Student: The target is the proposed lipoate regulatory protein YbeD from a Candidatus Manganitrophaceae bacterium: MNLDDTDQRVLFTYPCEWTYKVIGYQESAIRQAISELVTEKSFEVSFSNKSSTKKYVSLSLDLVLENEEEREAIYMALKQHPAIKMVL

The starting nanobody, numbered sequentially, is: QVQLVESGGGLVQAGGSLRLSCAASGFTSPIYYMAWYRQAPGKEREWVAAIDPKTGDTKYADSVKGRFTISRDNAKNTVYLQMNSLKPEDTAVYYCYVYSGRSYWGQGTQVTVSA

Predicted complex (target, then binder):
Amino acid sequence: MNLDDTDQRVLFTYPCEWTYKVIGYQESAIRQAISELVTEKSFEVSFSNKSSTKKYVSLSLDLVLENEEEREAIYMALKQHPAIKMVL
Amino acid sequence: QVQLVESGGGLVQAGGSLRLSCAASGFTSPIYYMAWYRQAPGKEREWVAAIDPKTGDTKYADSVKGRFTISRDNAKNTVYLQMNSLKPEDTAVYYCYVYSGRSYWGQGTQVTVSA
């Protein structure tokens, strides 16, 4: 039944902790990009992974999102930055 | 002071057209994302269209694809929503949204489409 999910609209889990996986070639450039894009809330960035056979590095960006609109906006802002090749 | 000023709303018959404008001013940080949202009475706010201000890439909700066009004027930091083939279901308050380090919302402009 989807009725229980519909009744939980207030529980779309905002504000909520969210993690973006941010992938690019240079960790320092990714960290700089995140600092430029997220200026009025706290966040944590940590190293996640580096491909052993490829040139990509993955970072985790952790922050609290206030609503779905903010989640979409930050996703799109990250995705458009030249230092960032993929956002998950 | 950051300002988002919507205009162009009004009453129009089904099948008609309207063009909404949102003039963005007072931003000290780059604008990373510009979008239109709408909210009909008794419904949740929904995303309508977005534009990447750097690349010009656009995206649309399925309900408006082929009828609505989002665009911007780089020189004026203004985003537009051209709404064609309007339907009564498009009746809503339309909100301009900008992300520049944080979320900014306009006050909204009413669009009413009569049958």
């Amino acid at each position: 039944m989807n009725l229980d999910d519909t009744d939980q609209r207030v529980l779309f889990t905002y504000p909520c902790e969210w993690t973006y996986k941010v992938i690019g070639y240079q960790e320092s450039a990714i960290r700089q990009a995140i600092s430029e894009l997220v200026t009025e809330k706290s966040f944590e960035v940590s190293f996640s992974n580096k491909s052993s056979t490829k040139k990509y590095v993955s970072l985790s960006l952790d922050l609290v999102l206030e609503n779905e609109e903010e989640r979409e906006a930050i996703y799109m802002a990250l995705k458009q930055h030249p230092a960032i090749k993929m956002v998950l | 002071q950051v300002q988002l000023v919507e205009s162009g709303g009004g009453l129009v018959q089904a099948g008609g057209s309207l063009r909404l404008s949102c003039a963005a001013s007072g931003f000290t940080s780059p604008i990373y994302y510009m979008a239109w949202y709408r909210q009909a009475p008794g419904k949740e706010r929904e995303w309508v269209a977005a534009i990447d201000p750097k690349t010009g890439d656009t995206k649309y909700a399925d309900s408006v694809k082929g009828r609505f066009t989002i665009s911007r004027d780089n020189a004026k930091n203004t985003v537009y929503l051209q709404m064609n083939s309007l339907k009564p279901e498009d009746t809503a308050v339309y909100y301009c949204y900008v992300y520049s380090g944080r979320s900014y919302w306009g006050q909204g402009t009413q669009v009413t489409v009569s049958a």

Tutor: Every structure and binding effect we discuss is a computed prediction rather than a measurement.

Student: Is binding diminished in the design with Y33A and K54R?

Tutor: Yes, predicted binding is diminished, so the start remains the current lead. The binder's Tyr33, in CDR1, rests on the target's helical Ala73 and Met76, while Lys54, in CDR2, only grazes its Gln80. The variant has no reliable pose. Losing the ring may matter, but the substitutions cannot be separated.

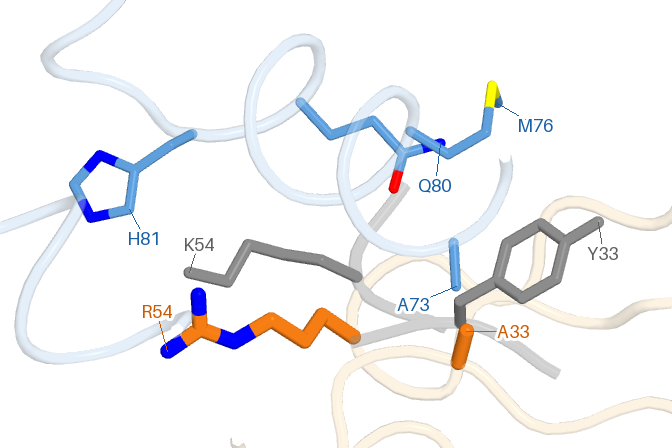
Y33A and K54R near the target's Ala73, Met76 and Gln80, with old side chains gray, new ones orange and target residues blue. Dashes in these pictures mark polar contacts in a single prediction; the text goes by what most predictions agree on, which may be fewer bonds.

Student: Is Y32D with D52P better, worse or the same?

Tutor: Far worse, by prediction, with no convincing placement. In the lead, CDR1's Tyr32 covers the target's Leu37 and Ala77 and hydrogen-bonds to Gln80 through its backbone; CDR2's Asp52 also touches Gln80. A charge probably suits that nonpolar patch poorly, and proline may distort the loop.

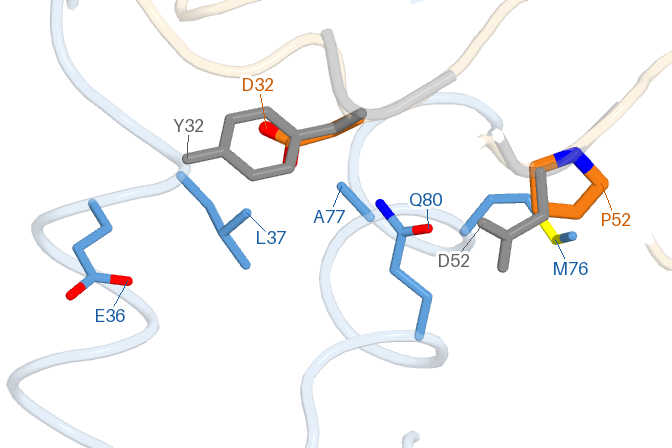
Y32D and D52P, overlaid on the earlier pose, near the target's Leu37, Ala77 and Gln80.

Student: Does Y32R with S103V weaken the binder's hold?

Tutor: Yes, the predicted hold is greatly reduced, and the pose is again uncertain. CDR3's Ser103 only brushed the target's Glu70, so I suspect the charge replacing Tyr32 beside the target's Leu37, though valine could contribute.

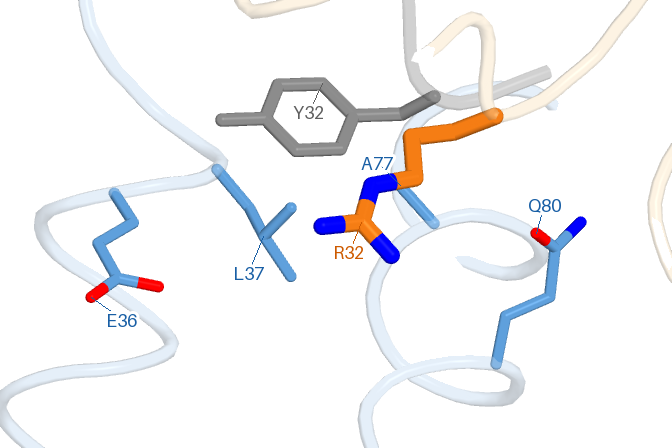
Y32R near the target's Glu36, Leu37, Ala77 and Gln80.

Student: Do K54Y and S103Q diminish binding?

Tutor: No, predicted binding is enhanced, and this becomes the current lead. Gln103 reaches further than serine, lying against the target's Glu70 and hydrogen-bonding to its backbone and to Asn67. The pose shifts, and the binder's Tyr97 gains a hydrogen bond to the target's Glu69 backbone. Tyr54 makes no consistent contact, so glutamine seems the likelier contributor, though it is not isolated.

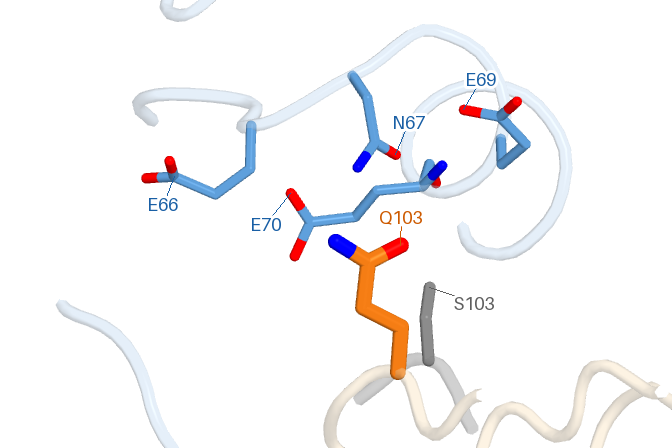
S103Q near the target's Asn67, Glu69 and Glu70.

Student: How does Y32L with D52I compare with the current lead?

Tutor: It is predicted to bind better and takes over. Leu32 keeps the target's Leu37 but gives up Ala77 and the hydrogen bond Tyr32 made to Glu36's backbone in the shifted pose. Ile52 trades aspartate's hydrogen bond to the target's Gln80 for packing on both Met76 and Gln80. The binder's Asp57 now meets Gln80, while its Gly101 loses a backbone hydrogen bond to the target's Thr39. Nonpolar packing may outweigh those lost bonds.

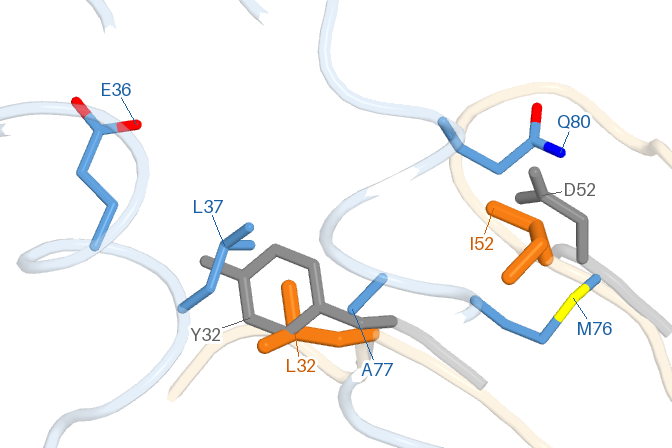
Y32L and D52I near the target's Leu37, Met76 and Gln80.

Student: Do I52Q and Q103K loosen the hold?

Tutor: Yes, the modelled hold drops sharply, and no trustworthy pose emerges. Glutamine replaces the nonpolar Ile52 against the target's Met76. Lysine might seem suited to the target's acidic Glu70, but unlike Gln103's amide it cannot accept hydrogen bonds. Either could be responsible.

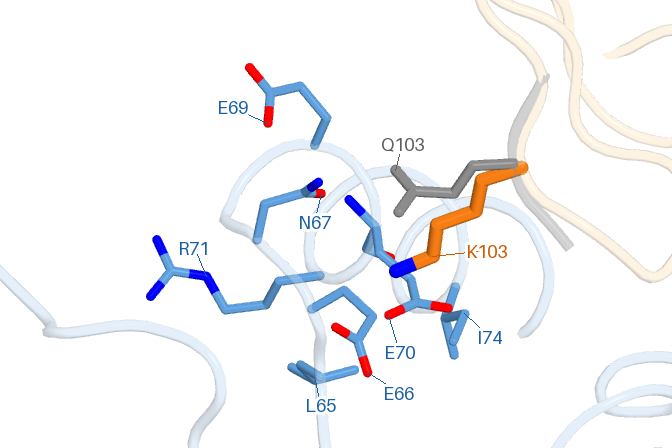
Q103K, overlaid on the earlier pose, near the target's Asn67, Glu69 and Glu70.

Student: Is binding diminished by D57Y alone?

Tutor: No, computed binding is enhanced, giving a new lead. CDR2's Asp57 touched only the target's Gln80, whereas tyrosine spans Met76 too, plausibly because a broad ring lies well across both long side chains. The binder's Tyr54 also gains a hydrogen bond to the backbone of the target's Ala77.

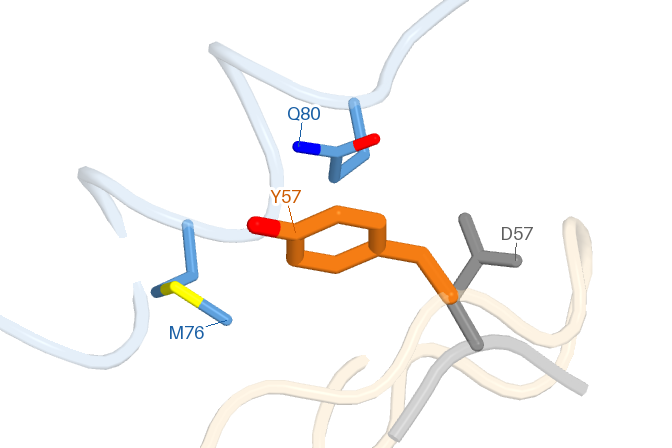
D57Y near the target's Met76 and Gln80.

Student: Is Y33I better, worse or the same?

Tutor: Worse, in the prediction. Ile33 keeps the target's Ala73 and Met76 and adds Ala77, and the binder's Tyr99 gains a hydrogen bond to the target's Glu70. But Tyr54 loses its bond to Ala77. A flat ring may fit this helix better than a branched chain, even while touching fewer residues.

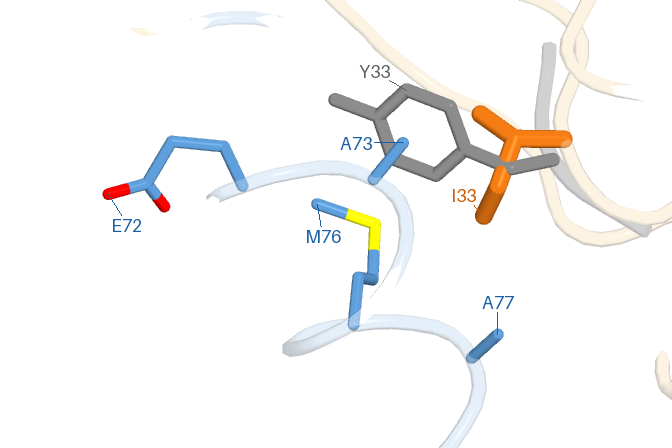
Y33I near the target's Ala73, Met76 and Ala77.

Student: Does Q103H reduce the hold?

Tutor: Yes, the predicted hold is reduced. Histidine keeps the hydrogen bond to the target's Asn67 but loses both the packing and the backbone bond at Glu70. The stiffer ring apparently cannot reach both partners, and a new bond from the binder's Tyr99 to the target's Leu37 backbone does not compensate.

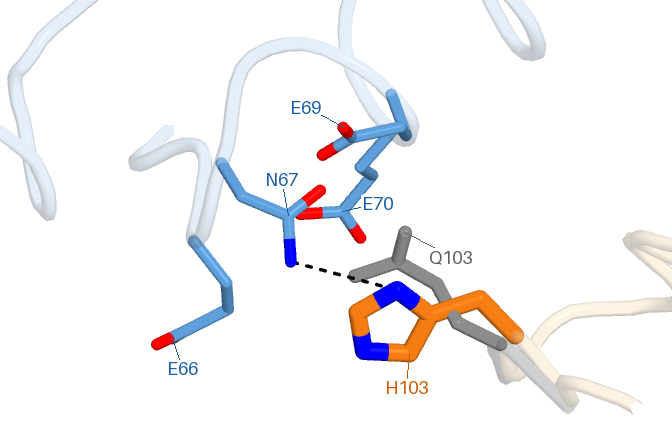
Q103H near the target's Asn67 and Glu70.

Student: Is binding diminished with K59L and S100Y?

Tutor: Yes, predicted binding is greatly diminished. Leu59 touches the target's Met76 as lysine did, and CDR3's position 100 merely goes from skimming the target's Thr39 to skimming Glu40. Elsewhere, the binder's Tyr54 and Tyr99 find new contacts, but its Arg45 loses a salt bridge to the target's Glu69, Tyr57 leaves Met76, and Tyr54's bond to Ala77 breaks. Those indirect losses may explain the drop.

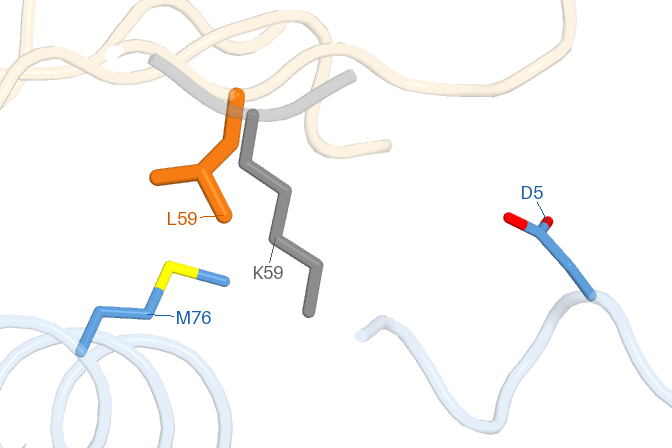
K59L near the target's Asp5 and Met76.

Student: Where does I52Q with Y57L stand against the current lead?

Tutor: Its predicted binding is far worse. Gln52 still lies on the target's Met76 and Gln80, but Leu57 has no lasting contact with either, and the binder's Tyr54 loses its hydrogen bond. The missing ring and the added polarity at 52 could both cost something.

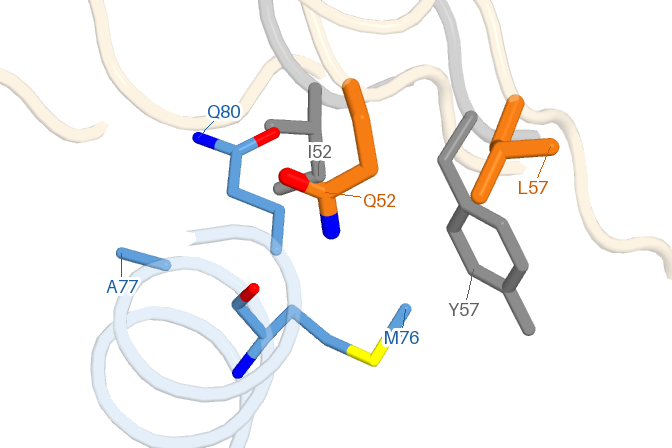
I52Q and Y57L near the target's Met76, Ala77 and Gln80.

Student: Does R102T weaken the hold?

Tutor: No, the predicted hold is essentially unaffected, and the lead keeps Arg102. Threonine at this CDR3 position still touches the target's Glu40 but forfeits the salt bridge, while the binder's Tyr99 gains a hydrogen bond to the target's Leu37 backbone. Either the bridge is worth little or that bond offsets it.

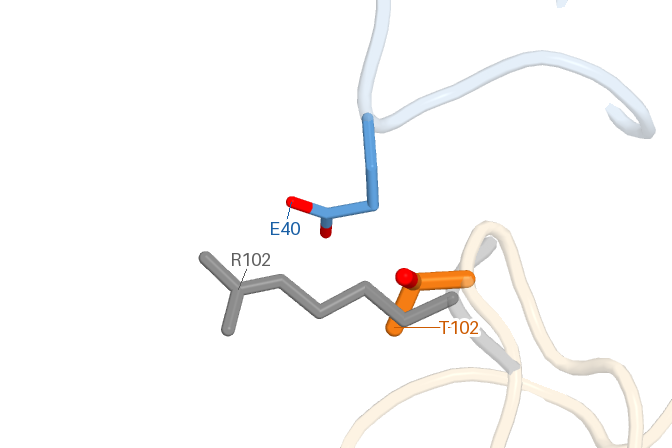
R102T beside the target's Glu40.

Student: Do S100A and G101I diminish binding?

Tutor: Yes, severely, according to the prediction. Both original residues scarcely met the target's Thr39–Glu40 loop. Now Ala100 grazes the target's Leu37, Ile101 presses on Glu40, and the binder's Tyr54 reaches His81, but Gln103 loses its bond to the target's Glu70 backbone. Replacing flexible glycine with a bulky residue may reshape CDR3.

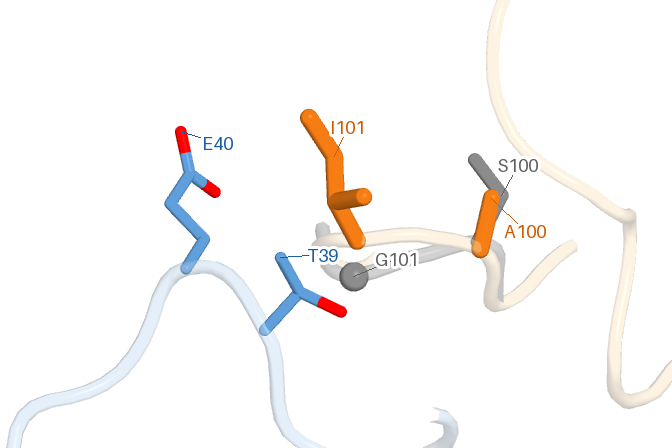
G101I and S100A near the target's Thr39 and Glu40.

Student: Is Y57T with Q103S better, worse or the same?

Tutor: Far worse, as modelled. Thr57 hydrogen-bonds to the target's Gln80 but abandons Met76, and Ser103 hardly reaches Asn67 or Glu70. The binder's Tyr54 and Tyr97 also lose their bonds to the target's backbone. Both replacements seem too short.

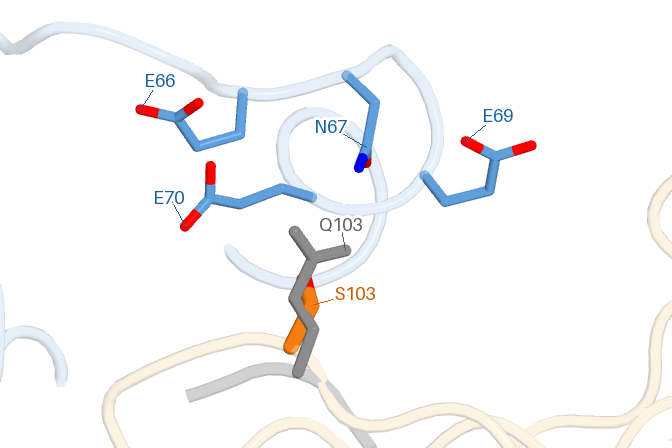
Q103S near the target's Asn67 and Glu70.

Student: Do Y57L and R102Y reduce the hold?

Tutor: Yes, the computed hold is reduced. Tyr102 stays against the target's Glu40, exchanging the salt bridge for a hydrogen bond. Leu57 only brushes the target's Met76 and Gln80, and Tyr54's bond to Ala77 goes. Since position 102 tolerated threonine, leucine is the likelier cause.

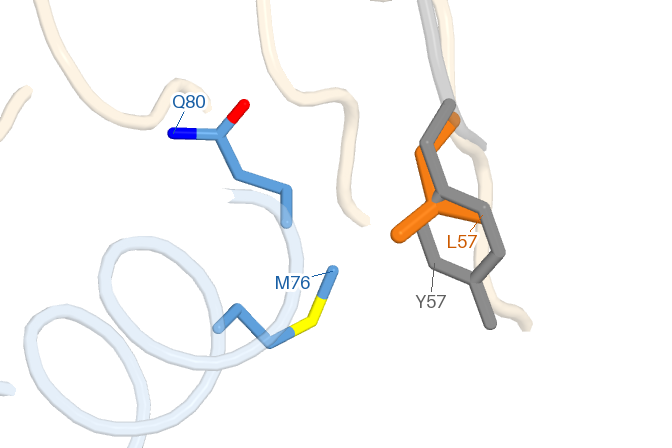
Y57L near the target's Met76 and Gln80.

Student: Is binding diminished with Y54F and Y57Q?

Tutor: Yes, predicted binding is diminished. In the lead, Tyr54 rests on the target's Leu37 and bonds to Ala77's backbone, while Tyr57 covers Met76 and Gln80. Neither replacement keeps a stable contact, although the binder's Tyr99 gains a bond to Leu37's backbone. Phenylalanine's missing hydroxyl may matter, but Tyr54's bond also disappears with every other replacement of Tyr57.

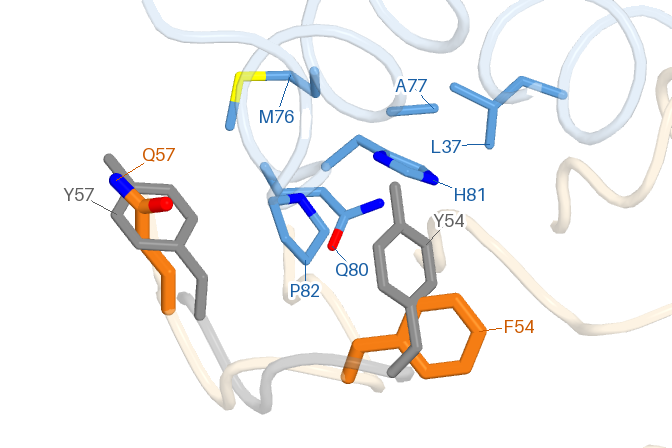
Y54F and Y57Q near the target's Leu37, Met76, Ala77 and Gln80.

Student: Which design is best overall?

Tutor: The one combining Y32L, D52I, K54Y, D57Y and S103Q. It has a confidently modelled interface and is predicted to bind far better than the start: QVQLVESGGGLVQAGGSLRLSCAASGFTSPILYMAWYRQAPGKEREWVAAIIPYTGYTKYADSVKGRFTISRDNAKNTVYLQMNSLKPEDTAVYYCYVYSGRQYWGQGTQVTVSA

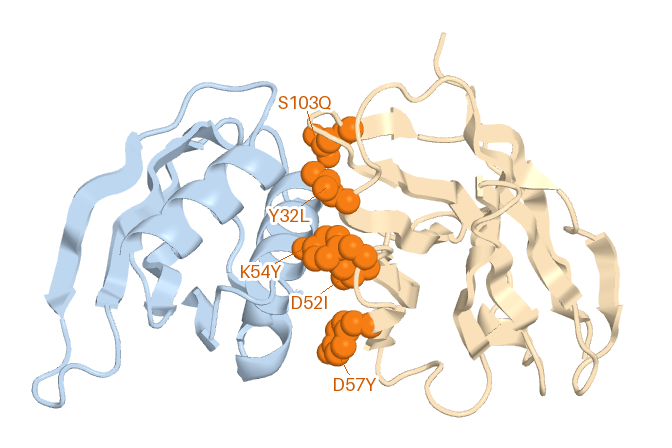
The final complex, with the target pale blue, the binder pale orange and side chains differing from the start as orange spheres.

Student: What does this target want from a binder?

Tutor: The predictions favor nonpolar and aromatic cover for its helical surface. The binder's Leu32 and Tyr54 meet the target's Leu37, Tyr33 lies on Ala73 and Met76, and Ile52 and Tyr57 share Met76 and Gln80. Single substitutions support tyrosine at 33 and 57; the preferences at 32, 52 and 54 rest on paired changes.

Around the target's Asn67, Glu69 and Glu70, they favor well-placed polar partners, notably glutamine at binder position 103. The binder's Arg45 pairs with Glu69, and its Tyr37, Tyr97, Tyr99 and Trp105 pack along the same helix, although these went untested. Position 102 can do without its charge.

The predictions argue against charge at binder position 32, proline or glutamine at 52, losing the ring at 33 or 57, swapping out Gln103, and adding bulk at 100 or 101, though much of that evidence comes from pairs.